# Fitting a nanobody to an acidic helical surface

Glutamates are awkward to cover. Their charged tips are comfortable in water, and a binder that displaces that water has to offer something in return. This site, on a Bacteroidota protein annotated as a transporter, lines up several along one helix, with aromatic and aliphatic side chains on either flank.

The target, possibly one domain of the full protein: MDIEKSFEDQVNNPMHGIKLVEILEYLYELYGWNELGDRLGINCFLNKPTFKSSLKFLRKTPWARDKVESLYLSSNKQSETIKT

The starting nanobody: EVQLVESGGGVVQPGGSLRLSCAASGFTFRLYRMYWYRQAAGIERELIATIFVNGIGEYVDSVKGRFTISRDNSENTMYLQMNSLRAEDTGLYYCARRNFLDGGKLYWGQGTLVTVSS

Predicted complex (target, then binder):
């Protein structure tokens, strides 16, 4: 299953063309480090975070990146329904 | 690369109106909070309006009720509608986006000049 990559994962990927740094900057402005760390259980967001250190951690830590990307998808869907 | 290009400035009488535009490229515009700043001669740039990702705007007191910030994410463009212009509104107007990797410093456009004179 995962080896063949489902058609929906490739065609309807809302992350297409969006860099991890852009996702993190978007979520930071919505929630701040404390809310992000508390919501996602990511300790490096609660302990002297910087964007550089946080991106480095996320690039090395798949479970944390998955949580960040999932929060982005749910938050971005809410933002899209309030479009201007 | 991030690029911001302001336009729409000009000369207008007191009480008049102008609409400024900020064309953005090099980043996913719809994900970013955006700002308008202005700079009068001999003064530091001052924040005048913010537009959030959801399209809600915030304003400093000196422009509240007269200026309206907006965005069109499909066109990667932010706007500033300026009504009831005063001589004190004269200055160079910049759109901006934060660069969080560089300590939160701002990406700036080159600015567009607004002159309010009789």
């Amino acid at each position: 299953m995962d080896i063949e990559k489902s058609f929906e994962d490739q065609v309807n990927n809302p992350m297409h063309g969006i860099k991890l740094v852009e996702i993190l900057e978007y979520l930071y402005e919505l929630y701040g480090w404390n809310e992000l760390g508390d919501r996602l259980g990511i300790n490096c967001f609660l302990n002297k975070p910087t964007f550089k250190s946080s991106l480095k951690f996320l690039r090395k830590t798949p479970w944390a990146r998955d949580k960040v990307e999932s929060l982005y998808l749910s938050s971005n869907k809410q933002s899209e329904t309030i479009k201007t | 690369e991030v690029q911001l290009v302001e336009s729409g400035g000009g000369v207008v009488q007191p009480g008049g109106s102008l609409r400024l535009s900020c064309a953005a490229s090099g980043f996913t515009f719809r994900l970013y909070r955006m700002y308008w700043y202005r700079q009068a001669a001999g003064i530091e740039r001052e924040l005048i309006a913010t537009i959030f990702v959801n399209g809600i705007g915030e304003y400093v007191d000196s422009v509240k009720g007269r200026f309206t910030i907006s965005r069109d994410n499909s066109e990667n463009t932010m706007y500033l509608q300026m009504n009831s212009l005063r001589a004190e509104d004269t200055g160079l107007y910049y759109c901006a986006r934060r660069n969080f990797l560089d300590g939160g410093k701002l990406y700036w456009g080159q600015g567009t000049l607004v002159t309010v004179s009789s």

The structures and effects on binding described here come from a structure prediction model, so they are plausible estimates and not measurements. Residues are numbered sequentially along each chain, not by an antibody scheme. Each mutant is built on and compared with the current lead, the best design so far.

## The CDR1 and CDR3 loops

What does F27T do in the binder's CDR1?

Prediction: Affinity falls. Phe27 only grazes target Glu22, and the mutant cannot be placed reliably. So slight a contact does not explain the loss, though the ring may help shape the loop.

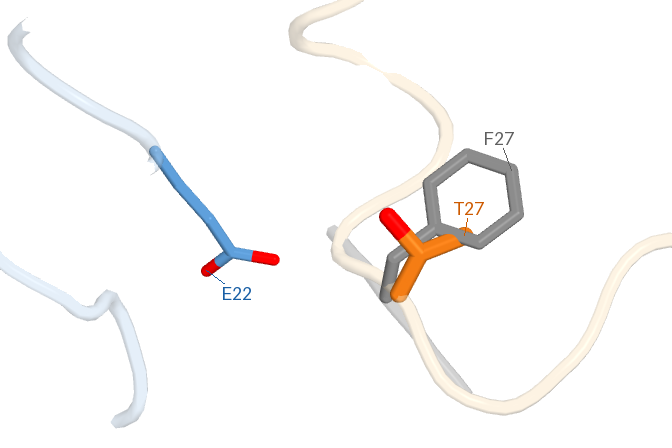
F27T beside target Glu22, with the old side chain gray, the new one orange and the target blue. These views use one predicted model apiece and draw its polar contacts as dashes; the text counts only contacts that most of the models share.

What about Y32E, further along CDR1?

Prediction: Affinity decreases sharply. Binder Tyr32 rests against target Glu22 and Glu25 and hydrogen-bonds to the latter. The mutant's pose is uncertain, but replacing that ring with a negative charge probably brings repulsion as well as lost packing.

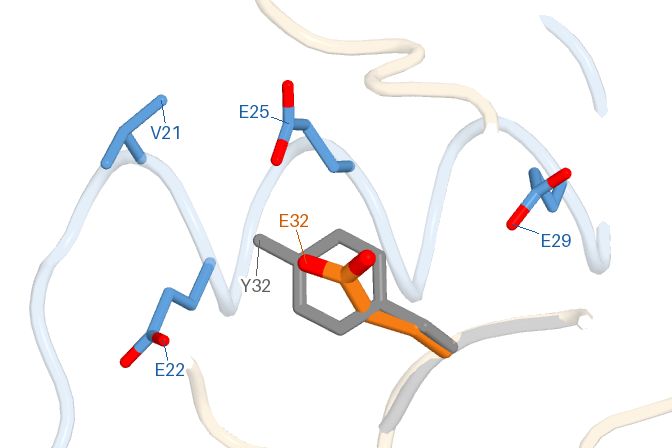
Y32E laid onto the earlier pose, near target Glu22, Glu25 and Glu29.

How does T28A in CDR1 fare with N99F in CDR3?

Prediction: The pair lowers predicted affinity. Binder Thr28 hydrogen-bonds to target Glu22 through both backbone and side chain, while binder Asn99 just brushes target Glu25. Alanine has no hydroxyl to offer, but without a dependable pose either substitution could be responsible.

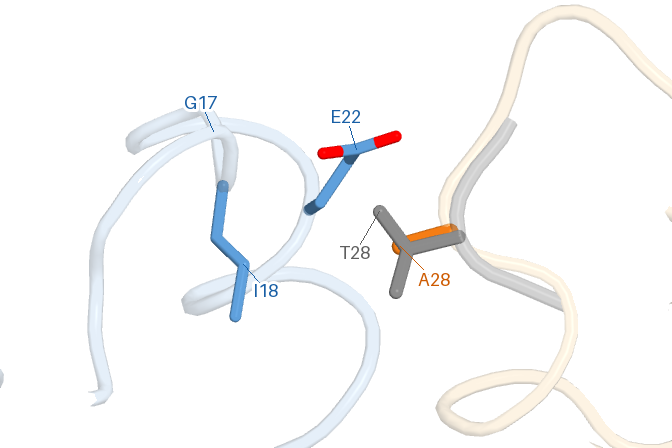
T28A with target Gly17, Ile18 and Glu22.

What follows from changing a leucine in each loop, with L31I and L101Q?

Prediction: Affinity falls steeply. Binder Leu31 lies against target Ile18, Tyr26 and Tyr72, and binder Leu101 against target Val21, Phe51, Lys52 and Leu55. No clear pose emerges. Isoleucine's different branching may fit the first patch poorly, and glutamine's amide may be too polar for the second.

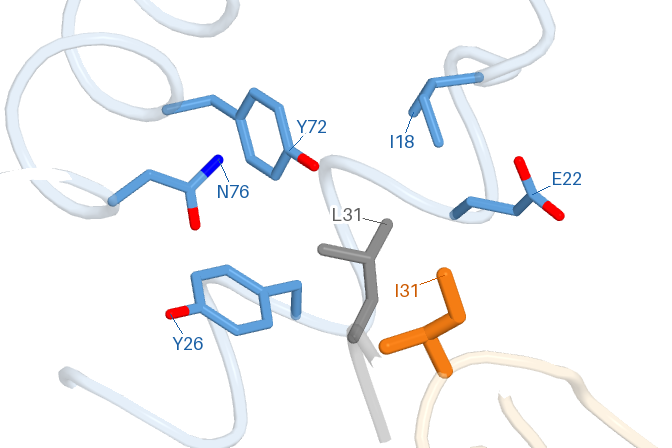
L31I among target Ile18, Tyr26 and Tyr72.

Suppose N54L in CDR2 joins N99D and F100L in CDR3?

Prediction: There is a large decrease in affinity. Binder Asn54 and Asn99 skim target Ser79 and Glu25, respectively. Binder Phe100 covers target Glu25, Tyr28, Glu29 and Phe51, and its backbone hydrogen-bonds to that Glu25. The acidic helix could repel the new aspartate, but the mutant's placement is unreliable and no substitution is isolated.

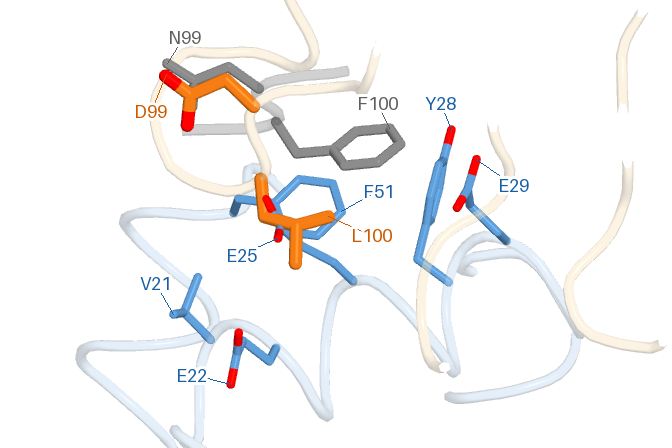
F100L and N99D laid onto the earlier pose, near target Glu25, Tyr28, Glu29 and Phe51.

And Y32A together with L101I?

Prediction: Affinity drops far below that of the starting design, which is still the current lead. Alanine removes the ring and hydroxyl that meet target Glu25, while isoleucine reshapes the side chain facing target Val21 and Phe51. Either could hurt, and the new contacts are uncertain.

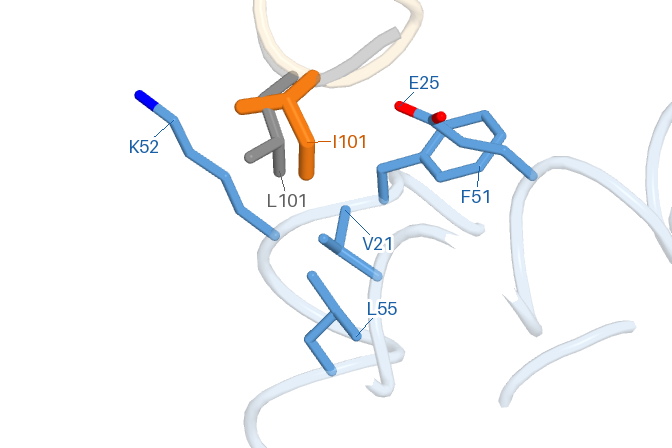
L101I beside target Val21, Phe51, Lys52 and Leu55.

## Around target Tyr26 and Glu29

What does V53T do in CDR2?

Prediction: Affinity rises, and this mutant becomes the current lead. Valine and threonine are similar in shape, and both sit against target Tyr26. A hydroxyl may suit a partly exposed position better than a methyl, although no new contact accounts for the gain.

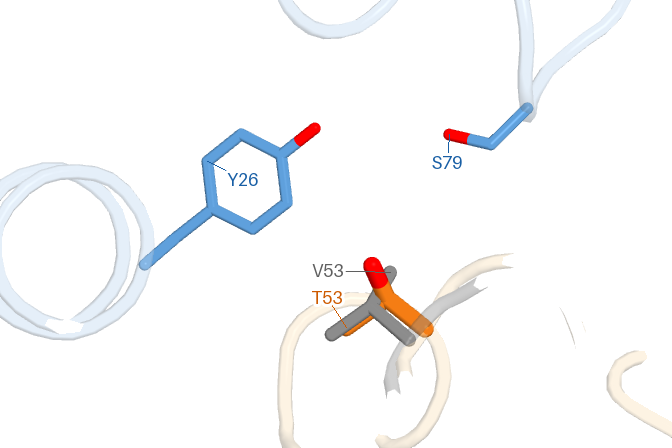
V53T with target Tyr26 and Ser79.

How do R33K and Y35F in CDR1 combine with T53L?

Prediction: Affinity is about unchanged, so the current lead stays. Binder Lys33 keeps the salt bridge to target Glu29 but lacks arginine's packing and hydrogen bond to that residue's backbone. Binder Phe35 loses tyrosine's faint touch on the same glutamate, and binder Leu53 still meets target Tyr26.

Elsewhere, binder Leu31 loses contact with target Glu22 and Tyr72, and binder Phe100 loses its backbone hydrogen bond to target Glu25. The contacts do not explain why these losses cost so little.

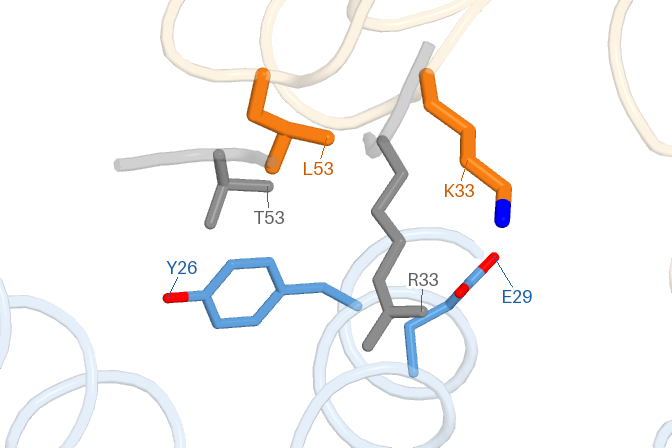
R33K and T53L with target Tyr26 and Glu29.

What happens with Y35R plus the CDR3 substitution R98K?

Prediction: Affinity increases, and both substitutions enter the current lead. Binder Arg35 forms a salt bridge with target Glu29, which tyrosine hardly reaches. Neither residue at binder position 98 makes a steady target contact here. The new charge pair is a plausible cause, but it is not tested alone.

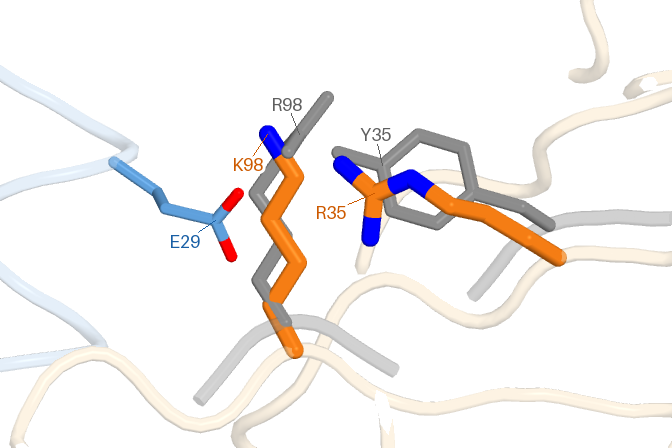
Y35R and R98K with target Glu29.

## Around target Glu25 and Phe51

What comes of R35Y, F52K and F100N, spread across all three loops?

Prediction: Affinity rises, making this the current lead. Binder Asn100 keeps the backbone hydrogen bond to target Glu25 and adds one from its side chain. It still lies against target Glu25 and Phe51, but no longer against target Tyr28 or Glu29.

Restoring binder Tyr35 removes its position's salt bridge, and binder Arg33 loses its hydrogen bond to the backbone of target Glu29. Binder position 52 has no steady contact before or after. The amide's new bond may help, as may lysine's charge, but the credit belongs to the group.

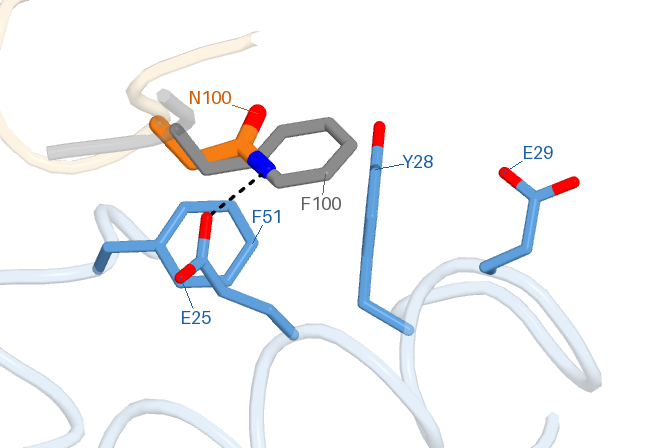
F100N among target Glu25, Tyr28, Glu29 and Phe51.

What if T53V and N100F restore two starting residues?

Prediction: Affinity decreases. Binder Val53 still meets target Tyr26. Binder Phe100 regains target Tyr28 but gives up the side-chain hydrogen bond to target Glu25, and binder Arg33 loses its packing against target Glu29. The earlier gain from V53T alone suggests that valine explains at least part of this.

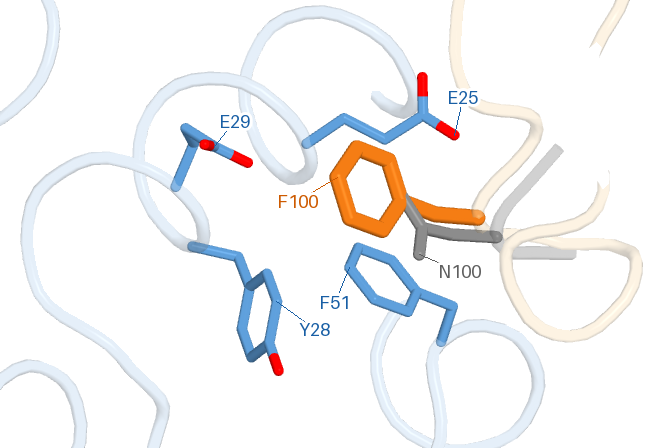
N100F beside target Glu25, Tyr28 and Phe51.

How does T28N fare alongside L101W?

Prediction: Affinity falls a long way. In the current lead, Thr28 hydrogen-bonds to target Glu22, and Leu101 nestles against target Val21, Phe51 and Lys52. Tryptophan may be too bulky, or asparagine may miss threonine's bonding geometry. The modelled complex is too uncertain to say.

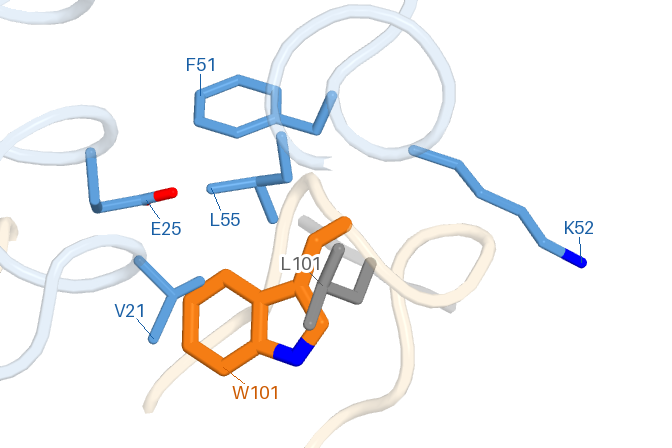
L101W with target Val21, Phe51, Lys52 and Leu55.

What does N100L do on its own?

Prediction: Affinity holds roughly level, and the current lead keeps Asn100. Leucine loses the side-chain hydrogen bond to target Glu25 but retains the backbone one, and adds target Tyr28 to its packing against Glu25 and Phe51. Extra packing apparently can stand in for the polar contact. This also makes leucine a less likely culprit in the earlier mutant with N54L and N99D.

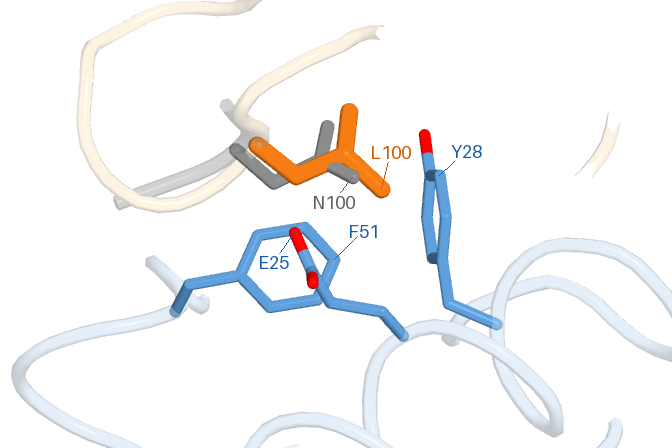
N100L with target Glu25, Tyr28 and Phe51.

## Along the acidic helix and its flanks

What is the effect of R33I with L101Q?

Prediction: Affinity decreases greatly, and the binder's position becomes uncertain. Isoleucine cannot replace binder Arg33's salt bridge to target Glu29, and glutamine puts an amide where leucine meets target Val21 and Phe51. Both mutants carrying L101Q fare badly, though neither isolates it.

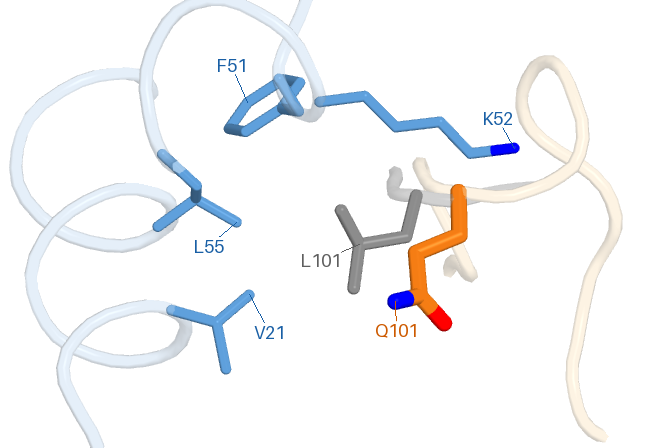
L101Q laid onto the earlier pose, near target Val21, Phe51, Lys52 and Leu55.

How about the adjacent CDR1 substitutions L31M and Y32S?

Prediction: A steep fall in affinity follows. The current lead's Leu31 contacts target Glu22, Tyr26 and Tyr72, while its Tyr32 hydrogen-bonds to target Glu25. The mutant has no trustworthy pose, but serine is probably too short to fill tyrosine's role, and flexible methionine may pack less neatly.

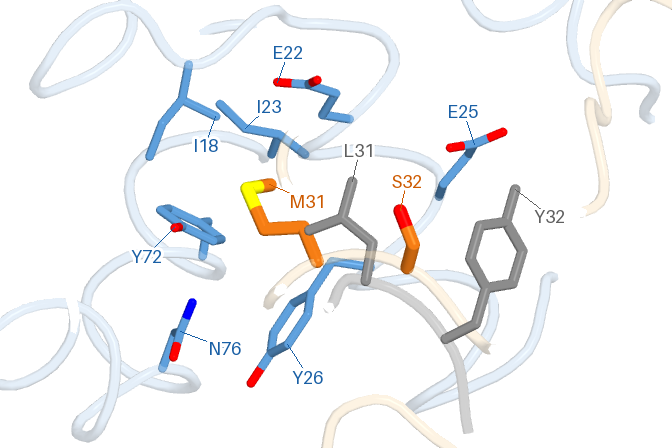
L31M and Y32S among target Glu22, Glu25, Tyr26 and Tyr72.

What does R97L do at the base of CDR3?

Prediction: Affinity falls sharply. Binder Arg97 forms a salt bridge with target Glu25, which leucine cannot do. Although the mutant's pose is unresolved, this single substitution points to the charge pair as an anchor.

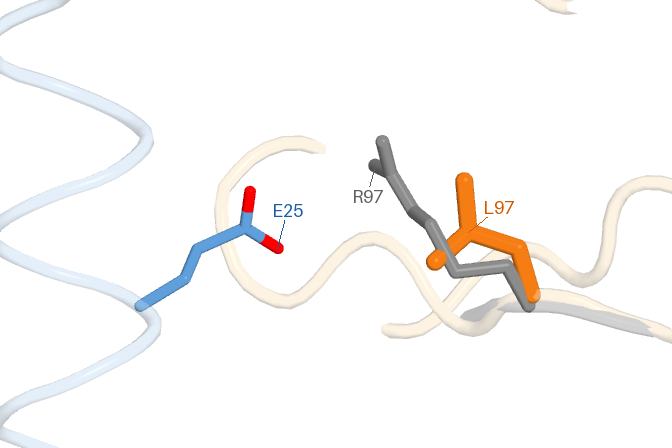
R97L laid onto the earlier pose, beside target Glu25.

What happens when F27R, R33K and K98R come together?

Prediction: Affinity is much lower, and the current lead stands. Binder Phe27 and Lys98 only graze target Glu22 and Glu25, respectively, while binder Arg33 pairs with target Glu29. The new contacts cannot be assigned. Lys33 and Arg98 are tolerated in earlier designs and F27T is not, so losing the ring at 27 is a reasonable but unproven explanation.

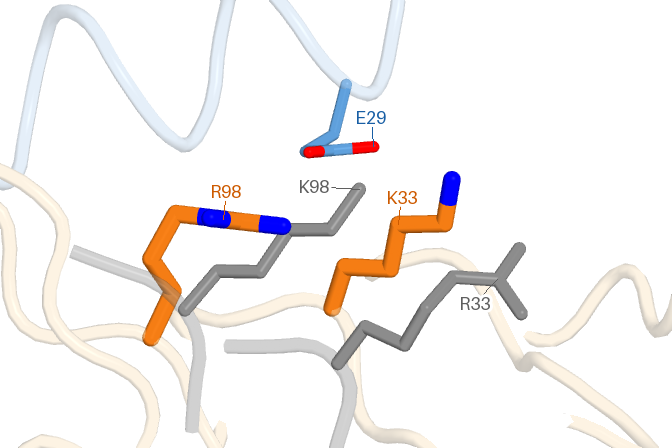
R33K and K98R with target Glu29.

## The whole interface

The best design overall is the one produced by R35Y, F52K and F100N: EVQLVESGGGVVQPGGSLRLSCAASGFTFRLYRMYWYRQAAGIERELIATIKTNGIGEYVDSVKGRFTISRDNSENTMYLQMNSLRAEDTGLYYCARKNNLDGGKLYWGQGTLVTVSS

It differs from the start by F52K, V53T, R98K and F100N. Its predicted affinity is far higher, and its interface is modelled with moderate confidence.

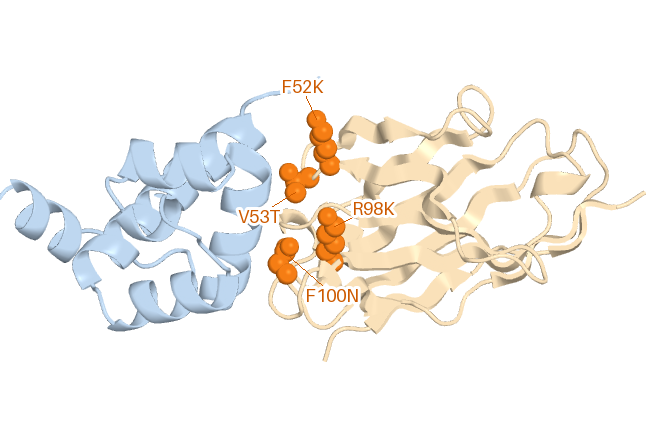
The final complex, with the target pale blue, the binder pale orange and side chains that differ from the start as orange spheres.

The predictions favor a binder that gives each glutamate a partner. Its Thr28 hydrogen-bonds to target Glu22, its Tyr32 and Arg97 engage target Glu25, and its Arg33 supplies a positive charge for target Glu29. On the flanks they favor leucines, with binder Leu31 against target Tyr26 and Tyr72 and binder Leu101 against target Val21, Phe51 and Lys52, though neither is varied alone. Binder Arg30, never varied, hydrogen-bonds to target Tyr72 and Asn76.

Binder position 100 accepts asparagine or leucine, both keeping the backbone hydrogen bond to target Glu25, and position 53 does better with threonine than valine. The predictions argue against removing the binder's rings at 27 and 32, neutralizing its Arg97 or adding negative charge opposite the acidic helix. More tentatively, they disfavor polar, bulky or differently branched replacements for its Leu101.